# Tuning a nanobody against an HMA domain

The starting design is a 126-residue nanobody, modelled against a helix and a neighbouring strand of an HMA domain-containing protein from Spirochaetota.

Target: MQEISLTLIKNSKSDLNRLNHTLENMEGLYEFNISKEENHLTAKIDQKLNAQHLINEINIHTGYKAF

Starting nanobody: QVQLVESGGGSVQAGGSLRLSCAASGNISNIITMGWFRQAPGKEREGVAALNVYTSSTYYADSVKGRFTVSLDNAKNTVYLQMNSLKPEDTALYYCAAARSANIRGRLDPSKYDYWGQGTQVTVSA

Predicted starting complex, target first:
């Protein structure tokens, strides 16, 4: 199990409900925290999931930009 | 800082119902998960029900499925636990808890929660 940290950029298309849905349904993700400013995400993932895959899913589905 | 205040506890005969409330206040904008826990005398604290405040997804201990319902009123920042068909073994001190994280495999694990209320007593007599 691996911990990762991502920066989030919130904009007018960002949707916290979609972000939570995306993260809760992501195989290989076991825990996540979103900062109160919505600018930082930490996640605990297994070895078959990686940061770039997580970044891609966030960018596609949630309206946030992750990096 | 987050404050959680439980209410609605009391005494009821078996088969009865109670509704617990948990009012959340303070810096609650980063709370993802709200949960209900209970502890009977001489036993470890156990998870009862939990809810993701953004998705409204709910999770229950097997012992309460079909009898208990957790829900959220966003306008009041209040989480409820509707307890129906109560049994003497439901007697416990009930706690509201909140977490800044979502733990996909530990939604009913008390070690995953950051903030706790002081508890409200539920007593179910035969």
């Amino acid at each position: 199990m691996q911990e990762i940290s991502l920066t989030l950029i919130k904009n007018s298309k960002s949707d916290l409900n979609r972000l939570n849905h995306t993260l809760e349904n992501m195989e290989g993700l076991y825990e996540f925290n979103i900062s109160k400013e919505e600018n930082h995400l930490t996640a605990k993932i297994d070895q078959k999931l990686n940061a770039q895959h997580l970044i891609n899913e966030i960018n596609i589905h949630t309206g946030y930009k992750a990096f | 800082q987050v404050q959680l205040v439980e209410s609605g506890g009391g005494s009821v005969q078996a088969g009865g119902s109670l509704r617990l409330s948990c009012a959340a206040s303070g810096n609650i904008s980063n709370i993802i998960t709200m949960g209900w826990f209970r502890q009977a005398p001489g036993k470890e604290r156990e998870g009862v029900a939990a809810l993701n405040v953004y998705t409204s997804s709910t999770y229950y201990a097997d012992s309460v499925k079909g009898r208990f319902t957790v829900s959220l009123d966003n306008a009041k920042n209040t989480v409820y636990l509707q307890m129906n068909s109560l049994k003497p073994e439901d007697t416990a001190l009930y706690y509201c808890a909140a977490a800044r994280s979502a733990n996909i495999r530990g939604r009913l694990d008390p070690s995953k929660y950051d903030y706790w209320g002081q508890g409200t007593q539920v007593t179910v007599s035969a």

Numbering runs sequentially along each chain, not by an antibody scheme. All structures and effects here are computed, not measured in experiments.

CDR3 follows the target's strand: binder R100, A102 and I104 form backbone hydrogen bonds with target N33, F32 and Y30, while binder N103 and R105 hydrogen-bond to target E31 and Y30. CDR2 covers the helix, with binder N52 bonding to target N20 and E24, Y54 against target L16, N17 and N20, and T55 against target N20 and H21. In CDR1, N30 touches target K36 and I32 touches target F32.

Each trial mutates the best design so far, called the parent sequence, and is compared with it.

## Trial 1: N52H/I104R

Could N52H/I104R weaken the interaction with the target?

Prediction: Yes, it likely weakens it greatly.

The variant has no reliable pose. Histidine may disturb binder N52's hydrogen bonds to target N20 and E24, and arginine puts a charge where I104 rests against target E24 and Y30. Either could be responsible.

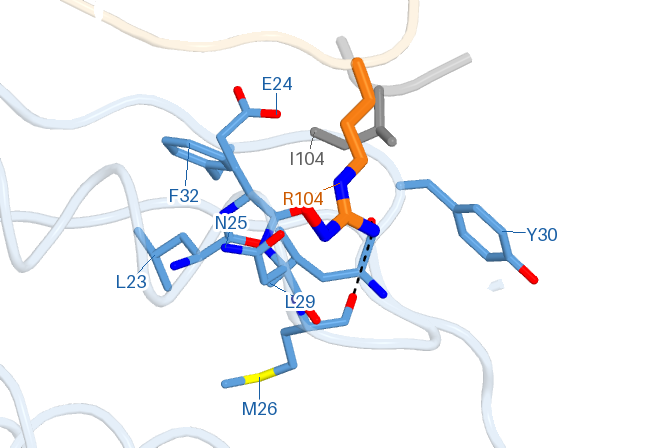
I104R near target E24, L29, Y30 and F32, with the old side chain gray, the new one orange and the target's residues blue. Only one of the repeated predictions is pictured each time, with dashes for its possible hydrogen bonds; the text goes by what most predictions agree on, which may be fewer bonds.

## Trial 2: S29R/T55H

What verdict would you give S29R/T55H for binding the target?

Prediction: Unfavourable; binding drops sharply.

The model cannot place this variant with confidence. Binder S29 only grazes target K36, where arginine might be repelled, and histidine may be too bulky for T55's place against target N20 and H21.

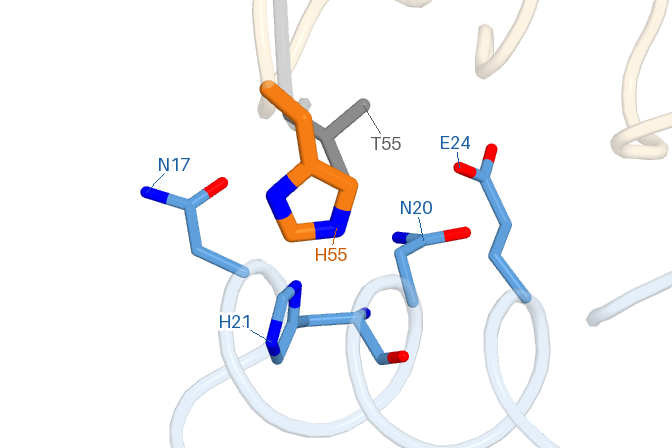
T55H beside target N17, N20, H21 and E24.

## Trial 3: S29D/N30D

How does S29D/N30D compare with the parent sequence?

Prediction: It probably outperforms it.

Contacts change little: binder position 29 still skims target K36 and position 30 still lies against it. Binder Y54 trades packing on target N17 for a backbone hydrogen bond. Negative charge near the lysine plausibly helps, although no salt bridge appears. This becomes the parent sequence.

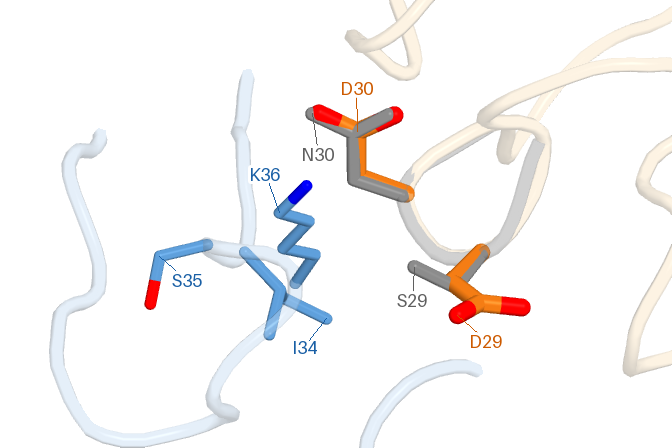
S29D and N30D near target I34, S35 and K36.

## Trial 4: N52H/I104R

Does N52H/I104R make the new parent sequence a weaker binder?

Prediction: Yes, a much weaker binder.

Again no dependable pose emerges. The added CDR1 aspartates apparently cannot offset changing both binder N52 on the target's helix and I104 on its strand.

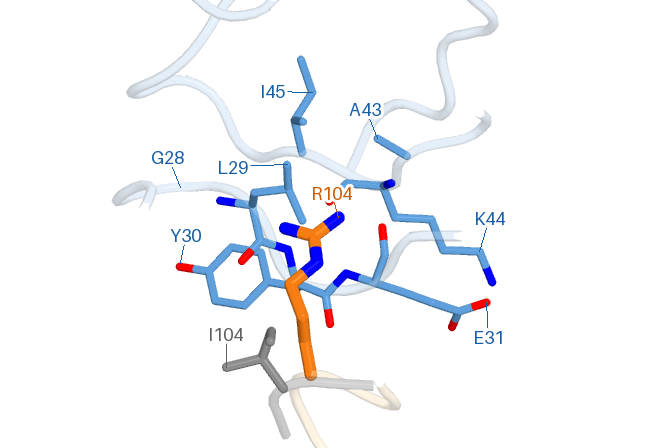
I104R, with the variant laid onto the earlier design's pose, near target L29, Y30 and E31.

## Trial 5: Y54N/N103P

What is the net effect of Y54N/N103P on binding?

Prediction: A large net loss.

The binder's placement becomes uncertain. Y54N removes the ring lying on target L16 and N20. N103P removes the side chain that bonds to target E31 and may distort the backbone pairing on either side. Their effects cannot be separated here.

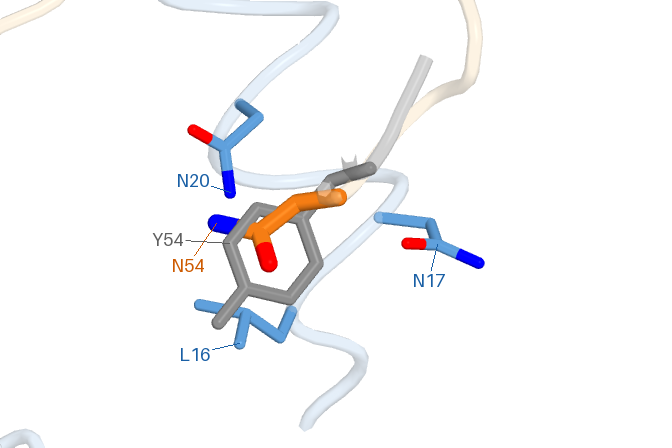
Y54N facing target L16, N17 and N20.

## Trial 6: A102D

True or false: A102D makes the nanobody a weaker binder.

Prediction: True, it becomes far weaker.

This mutation alone leaves no trustworthy pose. Binder A102 sits against target F32 and pairs with its backbone. Aspartate probably fits poorly there, bringing a negative charge close to both that ring and target E24.

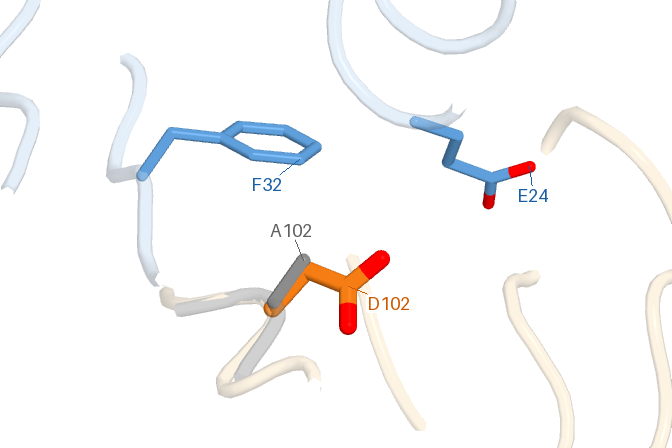
A102D beside target E24 and F32.

## Trial 7: A102S/R105Y

Could A102S/R105Y weaken the interaction?

Prediction: Yes, it likely does.

Binder S102 keeps the contacts with target F32 and adds a hydrogen bond to target E24, while Y105 lies on target Y30 as arginine did. However, binder N52 loses its packing on target E24, and Y54 swaps its backbone bond to target N17 for packing. A new hydrogen bond does not guarantee a gain, though which mutation costs more is unclear.

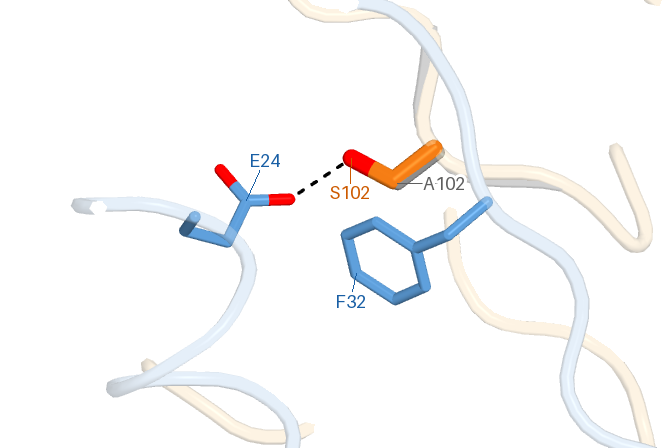
A102S with target E24 and F32.

## Trial 8: N103Y

What is your verdict on N103Y?

Prediction: Favourable; binding rises substantially.

Binder position 103 gives up its hydrogen bond to target E31 and lays a ring against that residue instead, while S101 loses its packing there. CDR2 adjusts too: T55 packs against target E24, S57 hydrogen-bonds to it, and Y54 returns from bonding to packing at target N17. The broader side chain may seat the whole interface better. N103Y joins the parent sequence.

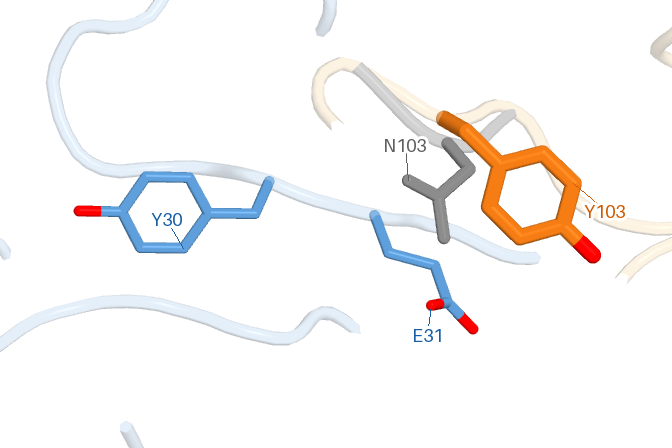
N103Y next to target Y30 and E31.

## Trial 9: D30N/S101A

How does D30N/S101A fare against the parent sequence?

Prediction: It probably underperforms it.

Binder position 30 still touches target K36, and A101 now packs against target N33, which serine only brushed. Losing the charge beside the lysine would fit trial 3, but S101A could also be responsible.

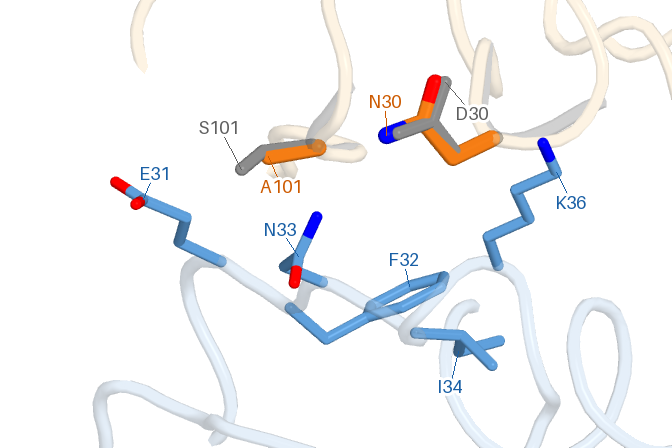
S101A and D30N along target E31, F32, N33 and K36.

## Trial 10: Y54E

Might Y54E make this a weaker binder?

Prediction: Yes, a far weaker one.

Binder Y54 covers target L16, N17 and N20, whereas glutamate hardly reaches them. A new contact between binder I104 and target L29 does not compensate. This patch of helix seems to need a broad, uncharged surface.

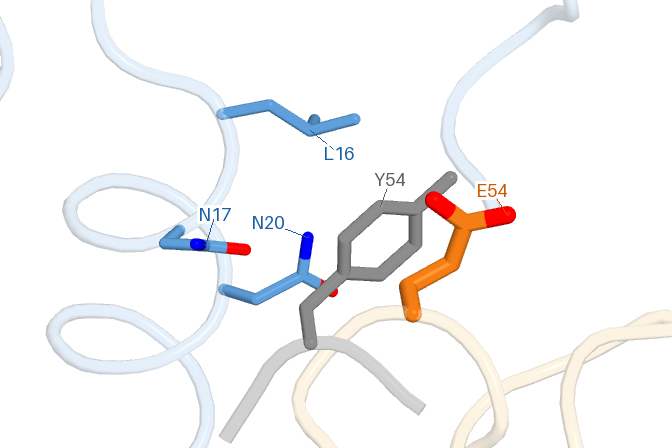
Y54E opposite target L16, N17 and N20.

## Trial 11: S57K

What is the net effect of introducing S57K?

Prediction: A net loss in binding.

Lysine might seem a natural partner for target E24, yet it makes only glancing contact and loses serine's hydrogen bond. Binder T55 also lets go of target E24, and K112 loses a salt bridge to target E31, although binder Y59 gains a bond to target E24. A short hydroxyl side chain appears to fit better.

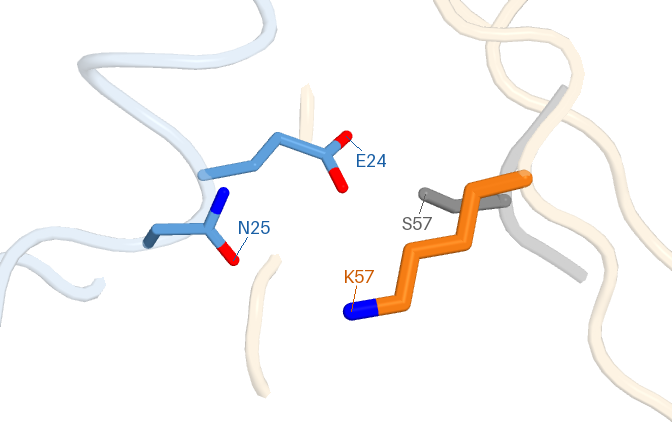
S57K near target E24 and N25.

## Trial 12: I32L

True or false: I32L weakens binding to the target.

Prediction: False; binding barely shifts.

Leucine contacts target F32 and I34 just as isoleucine does, suggesting that either hydrophobic shape serves. Binder I104 gains contact with target F32, while K112 loses its salt bridge to target E31. The parent sequence keeps I32.

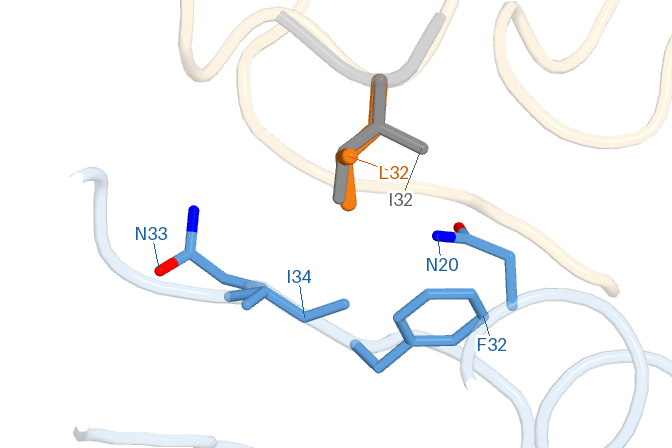
I32L beside target F32, N33 and I34.

## Trial 13: I32V/Y54G

Could I32V/Y54G weaken the interaction with the target?

Prediction: Yes, and probably severely.

No convincing pose remains. Valine shortens the side chain facing target F32 and I34, and glycine removes the ring covering target L16, N17 and N20. Trial 10 makes the lost tyrosine the likelier cause, but valine is not tested alone.

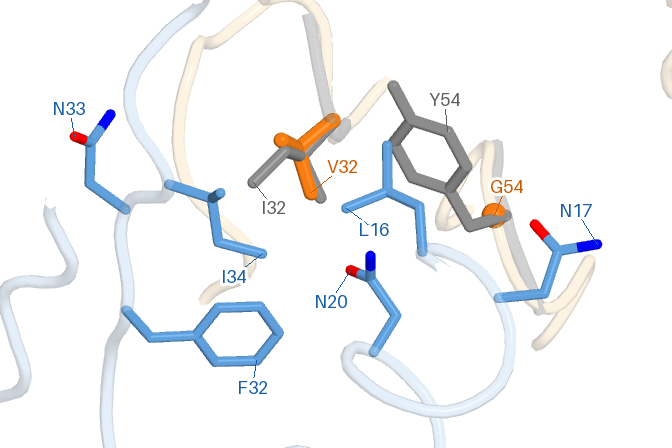
Y54G and I32V, with the variant laid onto the earlier design's pose, near target L16, N17, N20, F32 and I34.

## Trial 14: S101Y/K112Y

What verdict does S101Y/K112Y earn?

Prediction: Unfavourable; binding falls steeply.

The modelled complex is unreliable. Binder S101 sits just off target E31, F32 and N33, where a ring may not fit, and K112Y removes the salt bridge to target E31. That bridge also disappears in trial 12 without evident cost, so crowding may matter more.

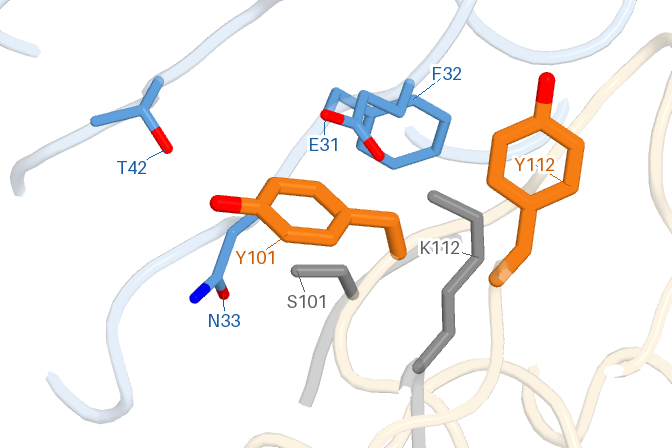
S101Y and K112Y near target E31, F32, N33 and T42.

## Trial 15: N27E/I104M

How does N27E/I104M measure up to the parent sequence?

Prediction: It probably outperforms it.

Binder M104 keeps the backbone bond to target Y30, and its packing shifts from target E24 and Y30 to L29, Y30, E31 and F32. Binder E27 has no lasting contact, and K112's salt bridge goes. Flexible, nonpolar methionine is the more obvious explanation, but the pair is only tested together. Both mutations enter the parent sequence.

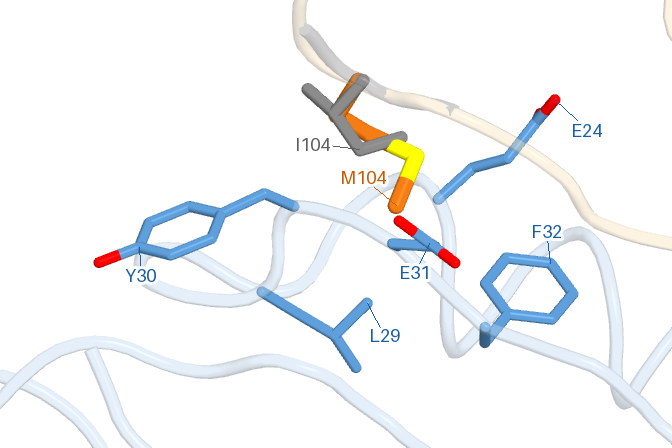
I104M among target E24, L29, Y30, E31 and F32.

## Trial 16: N52H

Would N52H on its own make this a weaker binder?

Prediction: Yes, much weaker.

Histidine still hydrogen-bonds to target N20 but loses both the bond and the packing with target E24. Binder Y54 slips off target N17, while S101 gains contact with target E31. Asparagine seems better sized to span the two helix residues, and N52H could account for much of the loss in trials 1 and 4.

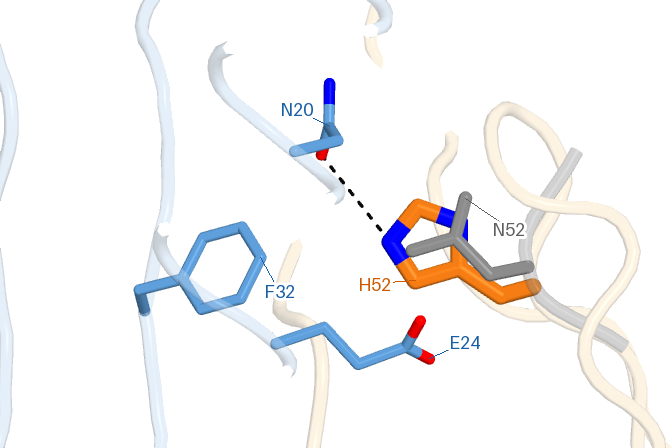
N52H near target N20, E24 and F32.

## Trial 17: R105W

What is the net effect of R105W?

Prediction: A net loss in binding.

Tryptophan rests on target Y30 just as arginine does, so the contacts do not explain the drop. Together with trial 7, it hints that arginine's charge or flexibility suits this spot better than a ring.

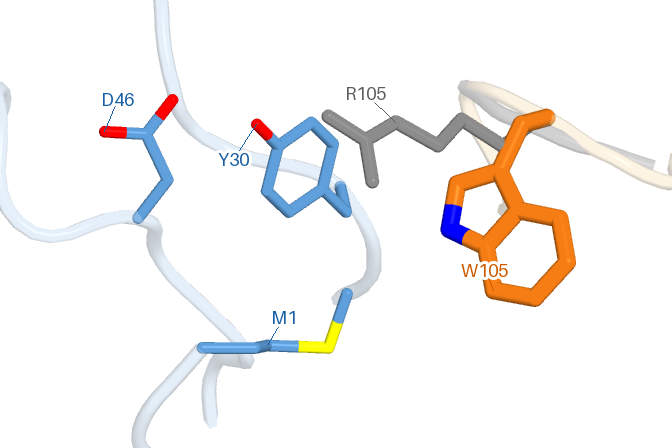
R105W near target M1, Y30 and D46.

## Trial 18: I32Q/M104R

True or false: I32Q/M104R makes the nanobody a weaker binder.

Prediction: True, it becomes much weaker.

The model finds no credible pose. Both mutations replace hydrophobic side chains touching target F32 with polar or charged ones. Every variant with arginine at binder position 104 fares badly, though each carries another mutation too.

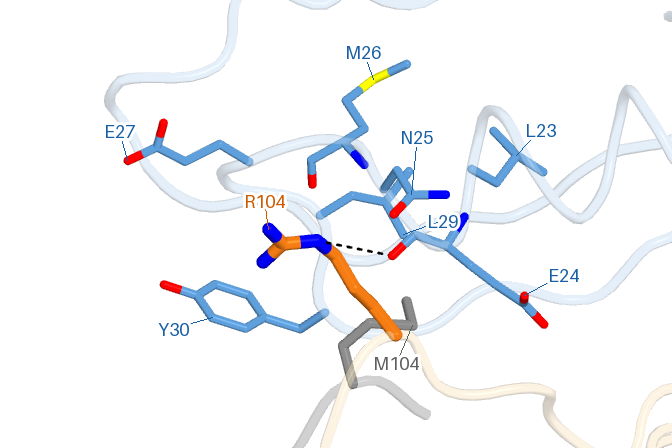
M104R near target E24, M26, L29 and Y30.

## The best design

The best design comes from trial 15 and carries N27E/S29D/N30D/N103Y/I104M. It has a confidently modelled interface and is predicted to bind far better than the start.

Final nanobody: QVQLVESGGGSVQAGGSLRLSCAASGEIDDIITMGWFRQAPGKEREGVAALNVYTSSTYYADSVKGRFTVSLDNAKNTVYLQMNSLKPEDTALYYCAAARSAYMRGRLDPSKYDYWGQGTQVTVSA

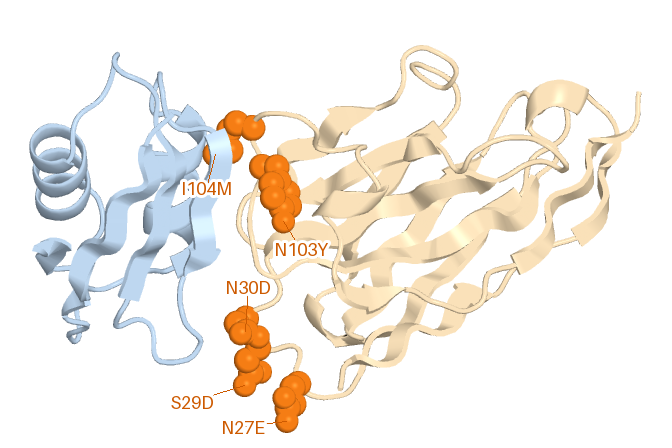
The final complex, with the target pale blue, the binder pale orange and side chains that differ from the start as orange spheres.

## What this target wants

Along the target's strand, the predictions favor keeping the backbone hydrogen bonds from binder positions 100, 102 and 104. They favor a small alanine at 102 against target F32, tyrosine at 103 against target E31, a nonpolar side chain such as methionine at 104, and arginine at 105 on target Y30. Isoleucine or leucine serves at binder position 32.

On the helix, they favor binder Y54 covering target L16, N17 and N20, with compact polar N52, T55 and S57 bonding to target E24. Acidic CDR1 residues near target K36 also appear helpful, though they are never tested singly.

The clearest changes to avoid in the binder are histidine at 52, loss of the ring at 54, lysine at 57, aspartate at 102 and tryptophan at 105. Arginine at 104, proline at 103 and extra bulk at 55 or 101 also look risky, on evidence from paired mutations only.